The target was a YbaK/aminoacyl-tRNA synthetase-associated domain-containing protein from Bacillota.

Target sequence: MYIDPVCHTGRPSDQRIPQEEAVYDKLEELGIEFARVDHDHADTMEDCLKIESILGAKICKNLFLCNRQQTEFYLLMMPGDKPFKTKFLSAQLGCSRLSFADENHMRDYLSTIPGSVSALELLFDKENKVRLVIDRDLMNDEYISGHPGISTSTIRLKKEDLLKYVQAVGHEPTYIDLPDPRTMEE

Starting nanobody, numbered sequentially along its chain: QVQLVESGGGLVQAGASLRLSCAASGSITFDDEFIMGWYRQAPGKQRELVAAIDSEDDSTNYADSVKGRFTISRDRAKNMVYLQMNSLKPEDTAVYYCNFQRLFFYSMKDSWGQGTQVTVSS

Structure prediction before any mutation:
């Protein structure tokens, strides 16, 4: 797997796919500064740790979920190193057990595919079909990472700028406090 | 990377049974919940979910068209997932794909098998 060893400032000079260009257009419109690493699709934890090292930020989990009737959809952002269990999320949201949403809804609502999802793709959710949910522990970091419409680039931006971005594209986050199973010894 | 190998497909008469098997191998160490399942694709149609099983409690999800006829199960020790297909109908004819959905560090990641053909003649 190839990873560009250079962490770039801002959007690339070469032309990218329409989804990637749209994210960069929105970031520039909002005056949001970001750093960027280009890479092949990451397939291992070692790959992700290398990207984090070059980028200077931790990569968070971005999970696309729905209820069993497939009528309510959620994008969860949480710390990358915290184990995820659907029961904890369902309990915090006060709803029945959630499951991972399918690839068709991901394409329909977020214009993306598995492995490319982040809060930045909420730009494409024009009908507000997807509810943004943030684990508060993620807000302890100064920087948050995301994919700019494609899995082969990762960007880093300040947490306040991510909140500015998602609000500007019509999504108010719901904050939750997911328990960390590794610390639930009692 | 997880590798998936399907087996058990074939040509059968309507009303017959088949059992599909999927062997998962590779780096399979997970702190996170994962889902294994079967999808199918008939010629000219989109790939559709057939059955899925959740790693946390073995809870299952079935397409309406197969409920009561198909059963998904797994063998945790051998990293195998099975699809028992009873009362097969011609409309069940498709390529059946094993699927493994896991959280990969920061996002969900799918792994797919090469598929196994199931043909049900009337």

All structures and outcomes below are predictions from a model, and none has been checked by experiment.

## Design 1: E33K, S59T, F104M, F105R

Combining E33K, S59T, F104M and F105R gave a poorer predicted binder than the starting nanobody, which remained the running best. The mutant could not be placed reliably on the target, so its contacts were unknown. Binder Glu33 had formed a salt bridge with target Arg97, and binder Phe105 had rested against target Met45, Cys48, Glu52 and Ile59. Reversing the first charge or putting arginine on that largely nonpolar patch may have hurt, but neither was tested alone.

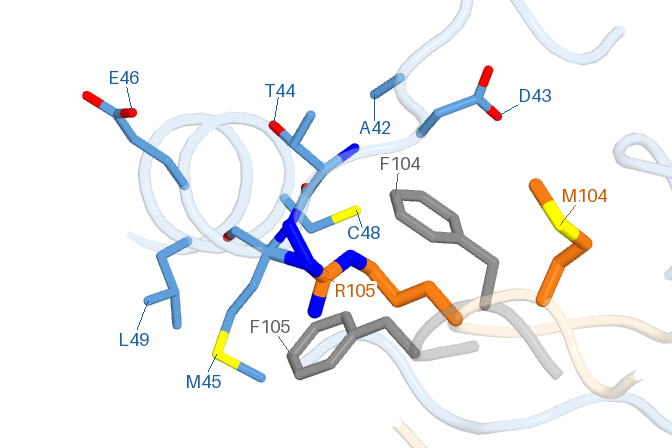
F105R and F104M near target Asp43, Met45 and Cys48, with old side chains in gray, new ones in orange and target residues in blue. The close-ups each come from a single predicted structure, whose polar contacts are dashed; some don't hold up in repeat predictions, and the text doesn't count them.

## Design 2: L103F, F105Y, Y106H, S107R

The CDR3 mutations L103F, F105Y, Y106H and S107R left predicted binding about the same and were not kept. Tyr105 added a hydrogen bond to target Glu52 but lost Ile59, while His106 lost target Cys48 and His147. Arg107 formed a salt bridge with target Asp43 as binder Lys109 gave up its own, so gains and losses may have cancelled.

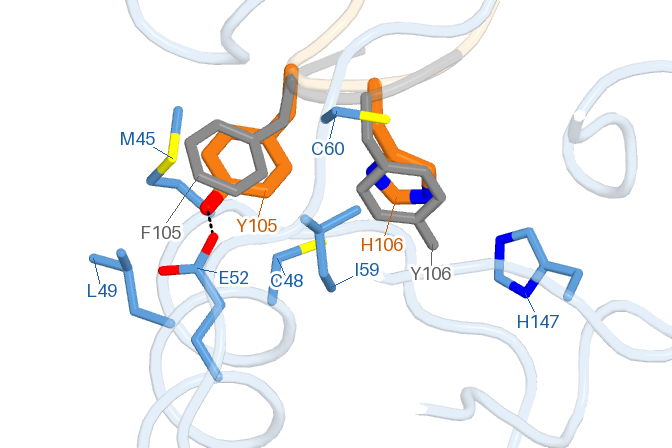
F105Y and Y106H with target Cys48, Glu52, Ile59 and His147.

## Design 3: D31H, D32S, F105Y, M108E

With D31H, D32S, F105Y and M108E, the nanobody was expected to be a weaker binder and was set aside. No dependable model of the complex emerged. Binder Asp32 had paired with target Lys61, and binder Met108 had lain against target Phe100. A carboxylate is a poor partner for an aromatic face, making M108E a plausible but unproven cause.

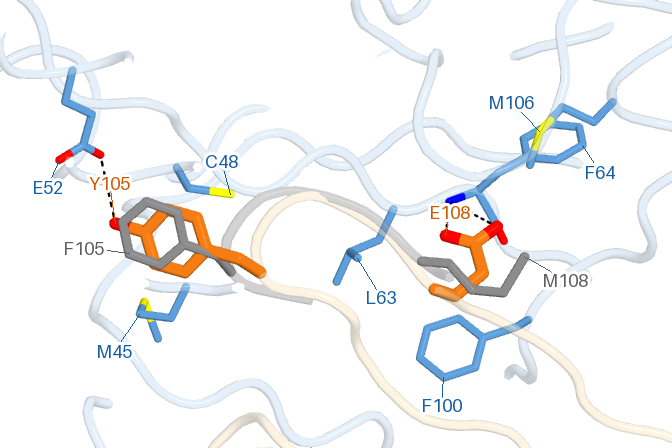
F105Y and M108E with target Met45, Glu52, Phe100 and Met106.

## Design 4: F104W

F104W in CDR3 made no appreciable difference to predicted binding. Phe104 had touched target Asp43, Thr44, Met45 and Cys48, whereas the bulkier tryptophan only grazed Asp43. Binder Leu103 also lost target Phe84 and Phe100. The contacts did not explain why these losses were tolerated, and Phe104 stayed.

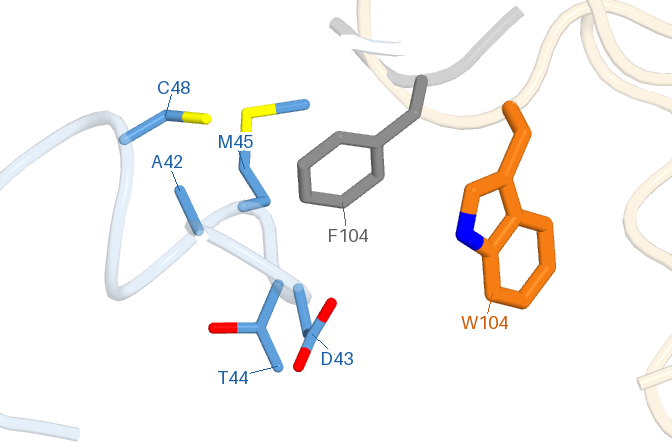
F104W beside target Asp43, Thr44, Met45 and Cys48.

## Design 5: F104K

F104K was predicted to bind about as well as the running best and was not adopted. Lysine made only marginal contact with target Asp43, forming no salt bridge despite the opposite charge. Elsewhere, binder Asn61 reached target Arg68, while binder Leu103 lost target Phe100. An aromatic ring at position 104 appeared dispensable.

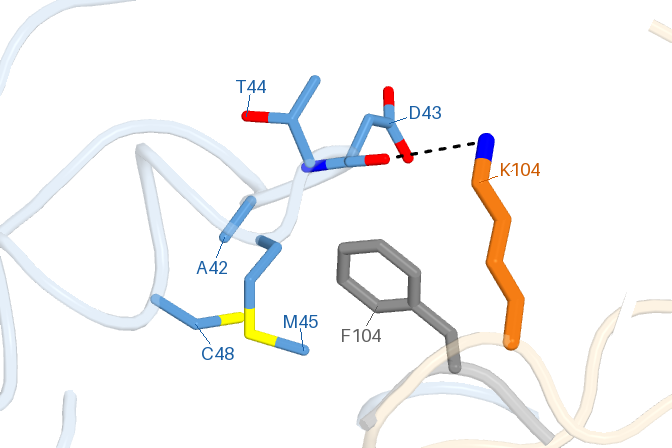
F104K beside target Ala42, Asp43 and Met45.

## Design 6: S107V

Predicted binding was essentially unchanged by S107V in CDR3, so serine stayed. Valine settled against target Gly115, which serine had only brushed, but its side chain offered no hydrogen bonds to the backbone there. The salt bridge from binder Lys109 to target Asp43 disappeared.

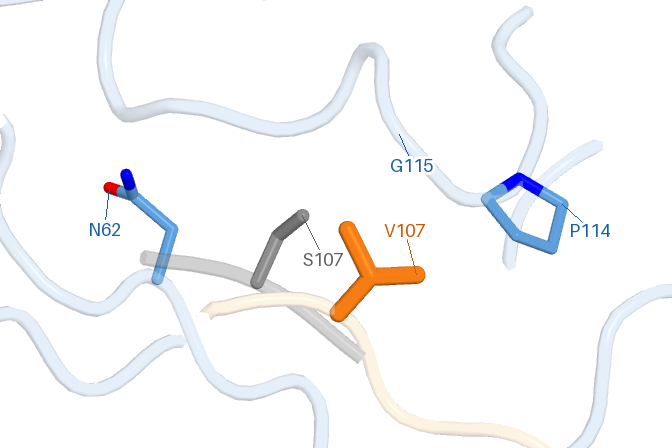
S107V with target Asn62, Pro114 and Gly115.

## Design 7: D32L

D32L in CDR1 yielded neither a better nor a poorer predicted binder and was dropped. Aspartate had made a salt bridge with target Lys61 and a hydrogen bond to the Phe84 backbone, whereas leucine scarcely reached Lys85. New CDR3 contacts, including a hydrogen bond from binder Tyr106 to target Glu52, may have compensated.

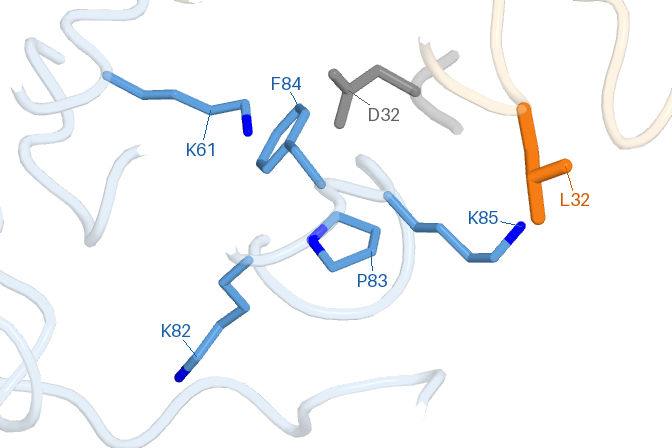
D32L with target Lys61, Phe84 and Lys85.

## Design 8: S59G, L103F, Y106F, S107Q

Together, S59G, L103F, Y106F and S107Q left predicted binding level with the running best, still the starting nanobody. Position 59 in CDR2 had no stable contact before or after. Phe103 traded target Phe84 and Phe100 for Lys61, Phe106 lost target His147, and Gln107 leaned on target Gly115. The loop seemed to redistribute its contacts without net benefit.

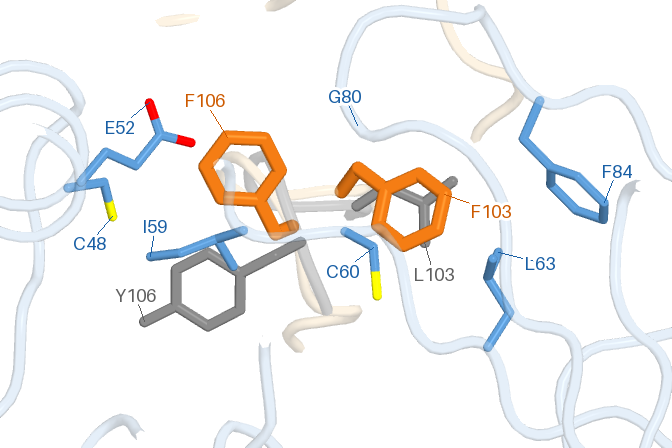
Y106F and L103F with target Cys48, Ile59, Leu63 and Phe84.

## Design 9: F104I

F104I gave a comparable predicted binder and was not retained. Like tryptophan and lysine, isoleucine gave up phenylalanine's contacts for a glancing touch on target Asp43. Such different side chains faring alike suggested that this position contributed little.

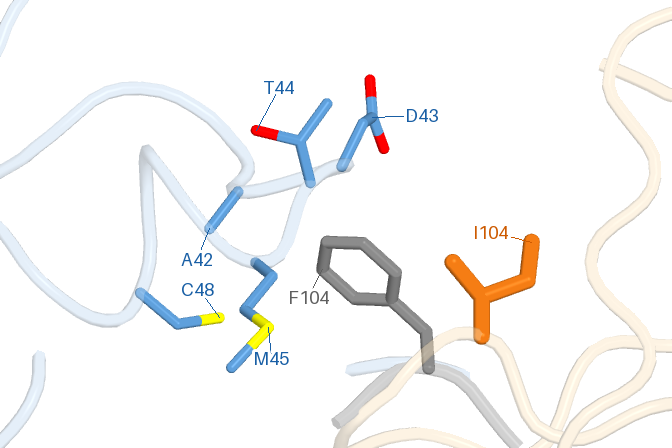
F104I beside target Asp43, Thr44 and Cys48.

## Design 10: Y106H

On its own, Y106H was neutral for predicted binding and was not carried forward. The smaller ring held on to target Ile59 but lost Cys48 and His147, implying that the full reach of tyrosine was unnecessary.

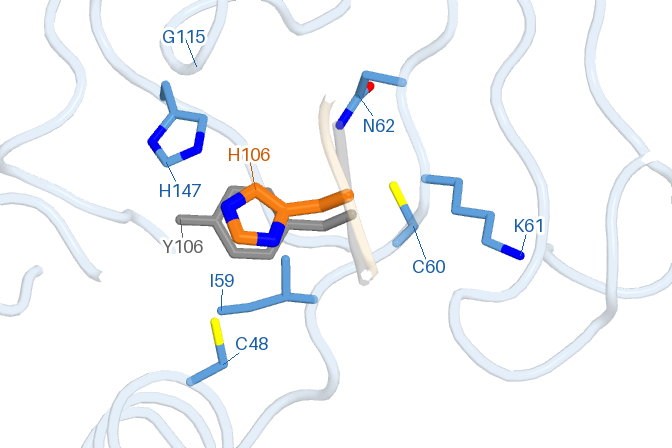
Y106H with target Cys48, Ile59 and His147.

## Design 11: Q101K

The Q101K design was expected to be a much stronger binder and became the running best. Gln101, near the base of CDR3, had made no lasting contact, while lysine lay against target Phe100 and Asp102. Its long aliphatic stem and positive tip probably suited an aromatic ring beside an acid. Binder Ser59 and Asn61 also engaged target Arg68, although binder Asp32 lost its bonds to target Lys61 and Phe84.

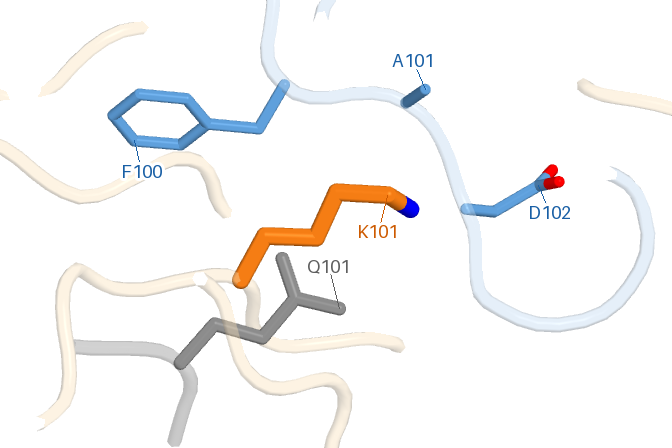
Q101K with target Phe100, Ala101 and Asp102.

## Design 12: S107Q

Adding S107Q produced a better predicted binder, the new running best. Serine had only skimmed target Asn62, Leu63 and Gly115. Glutamine fitted against target Gly115 and Val117 and hydrogen-bonded to the Val117 backbone. That bond may explain the gain, since it was absent in design 8, where Gln107 came with other mutations and without Lys101.

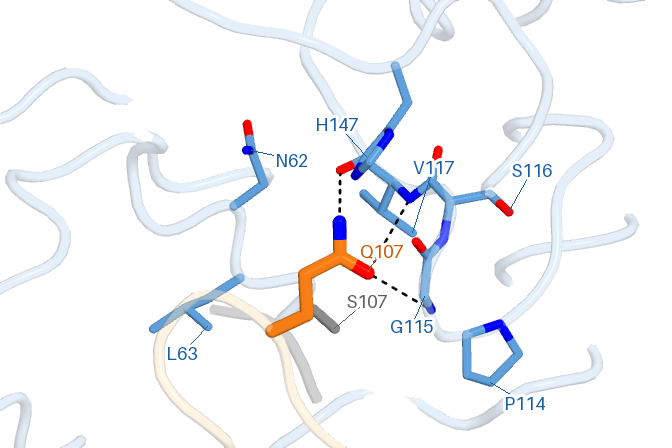
S107Q with target Gly115, Ser116 and Val117.

## Design 13: E56Y

E56Y in CDR2 made a far poorer predicted binder and was rejected. Glutamate had formed a salt bridge with target Lys85, while tyrosine lay against Lys87 and Arg97 instead. Binder Tyr39 also lost target Asp102, and binder Asn61 lost its hydrogen bond to the target Arg68 backbone. This basic patch probably favored a negative charge at position 56 over a neutral ring.

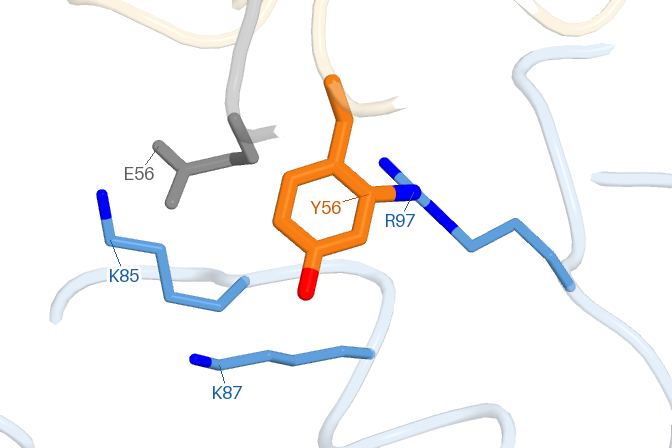
E56Y among target Lys85, Lys87 and Arg97.

## Design 14: D57V, Q107Y, M108S, D110E

The design carrying D57V, Q107Y, M108S and D110E was expected to be a much weaker binder and was discarded. Its placement on the target was too uncertain to read contacts. The mutations removed the side chains that had paired with target Arg97 (Asp57), reached Val117 (Gln107) and covered Phe100 (Met108). Any of these losses could have mattered.

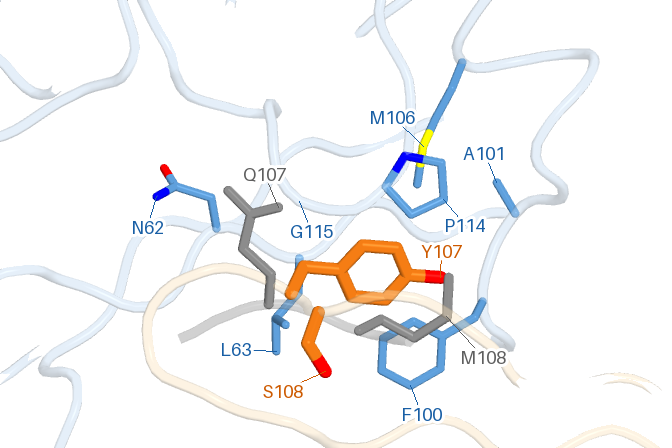
Q107Y and M108S with target Phe100, Met106 and Gly115.

## Design 15: I35E, D54Q, Y106G, M108Q

I35E, D54Q, Y106G and M108Q together gave a better predicted binder, which took over as the running best. Glu35 in CDR1 and Gln108 in CDR3 preserved their predecessors' contact with target Phe100 and added hydrogen bonds to the backbones of Phe100 and Ala101, respectively. Gln54 in CDR2 exchanged a salt bridge with target Arg97 for hydrogen bonds to Arg68, Arg97 and the Leu98 backbone.

Gly106 shed tyrosine's packing but retained a main-chain hydrogen bond with target Asn62, and binder Asp32 recovered target Lys61 and Phe84. The richer hydrogen bonding plausibly helped, though no single mutation could be credited.

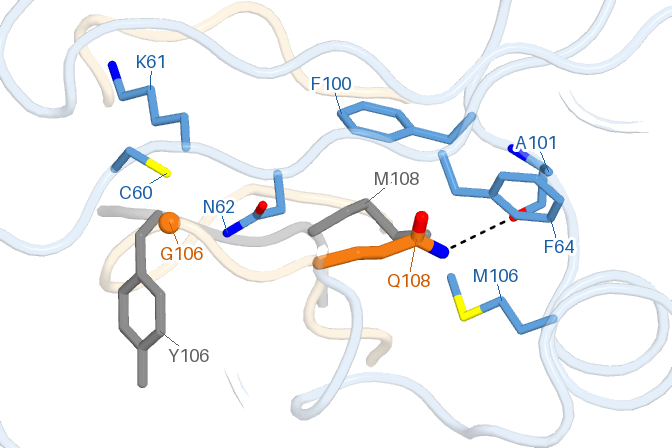
Y106G and M108Q with target Asn62, Phe100, Ala101 and Met106.

## Design 16: E35Y

E35Y resulted in a poorer predicted binder, so Glu35 stayed. Tyrosine touched target Ser99 and Phe100 but hydrogen-bonded to the backbone of Leu98 instead of Phe100. Binder Gln54 lost its own bonds to target Leu98 and Arg68, suggesting that the large ring displaced a useful neighbor.

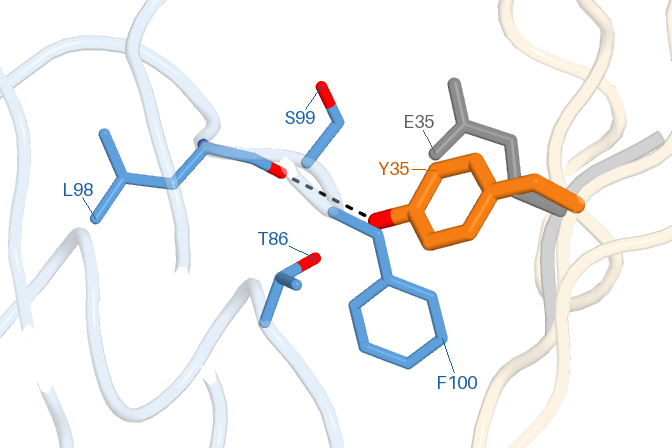
E35Y with target Leu98, Ser99 and Phe100.

## Design 17: F105H

F105H in CDR3 was expected to bind much like the running best and was not kept. Histidine preserved the contacts with target Met45, Cys48, Glu52 and Ile59 and added a hydrogen bond to Glu52, while binder Lys109 paired with target Asp43. The cost of removing water from these polar groups may have offset their new bonds.

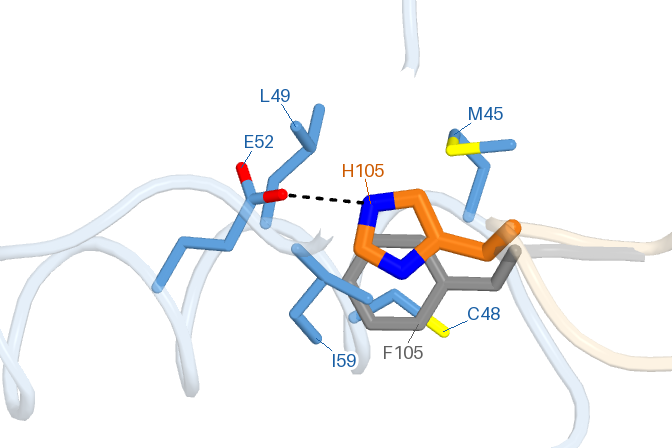
F105H with target Met45, Cys48, Glu52 and Ile59.

## Final design

Design 15 was the overall best and a far better predicted binder than the start. It carried I35E, D54Q, Q101K, Y106G, S107Q and M108Q.

Final sequence: QVQLVESGGGLVQAGASLRLSCAASGSITFDDEFEMGWYRQAPGKQRELVAAIQSEDDSTNYADSVKGRFTISRDRAKNMVYLQMNSLKPEDTAVYYCNFKRLFFGQQKDSWGQGTQVTVSS

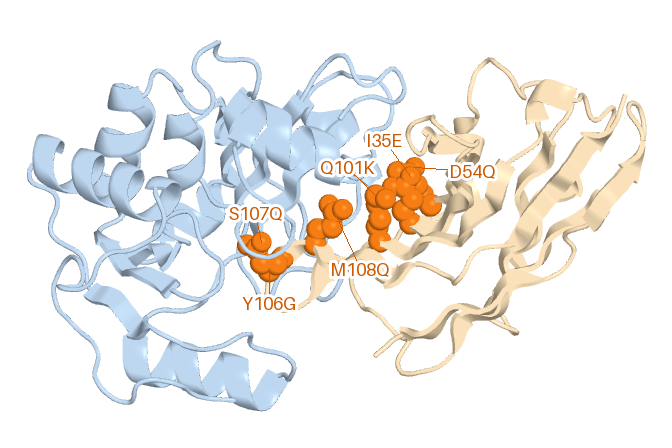
The whole final complex, with the target in pale blue, the binder in pale orange and side chains that differ from the start as orange spheres.

## What the predictions favored

Around target Phe100 and Asp102, the predictions favored long side chains that could pack along their stems and bond through their tips. Binder Lys101, which formed a salt bridge with Asp102 in the final model, was the clearest case. Binder Gln107 brought similar chemistry to the target backbone from Gly115 to Val117. Binder Glu35, Gln54, Gly106 and Gln108 were supported only as a group.

Facing target Lys85 and Arg97, the models favored acidic binder residues, with direct evidence for Glu56 and only indirect evidence for Glu33 and Asp57. Binder Leu103 and Phe105 supplied nonpolar packing, although histidine served equally at 105, and positions 32, 104 and 106 tolerated substitution.

The predictions argued against tyrosine at binder positions 35 and 56, and against combinations that removed a salt-bridging acid along with hydrophobic contacts. Extra hydrogen bonds to target Glu52 came with no net predicted gain.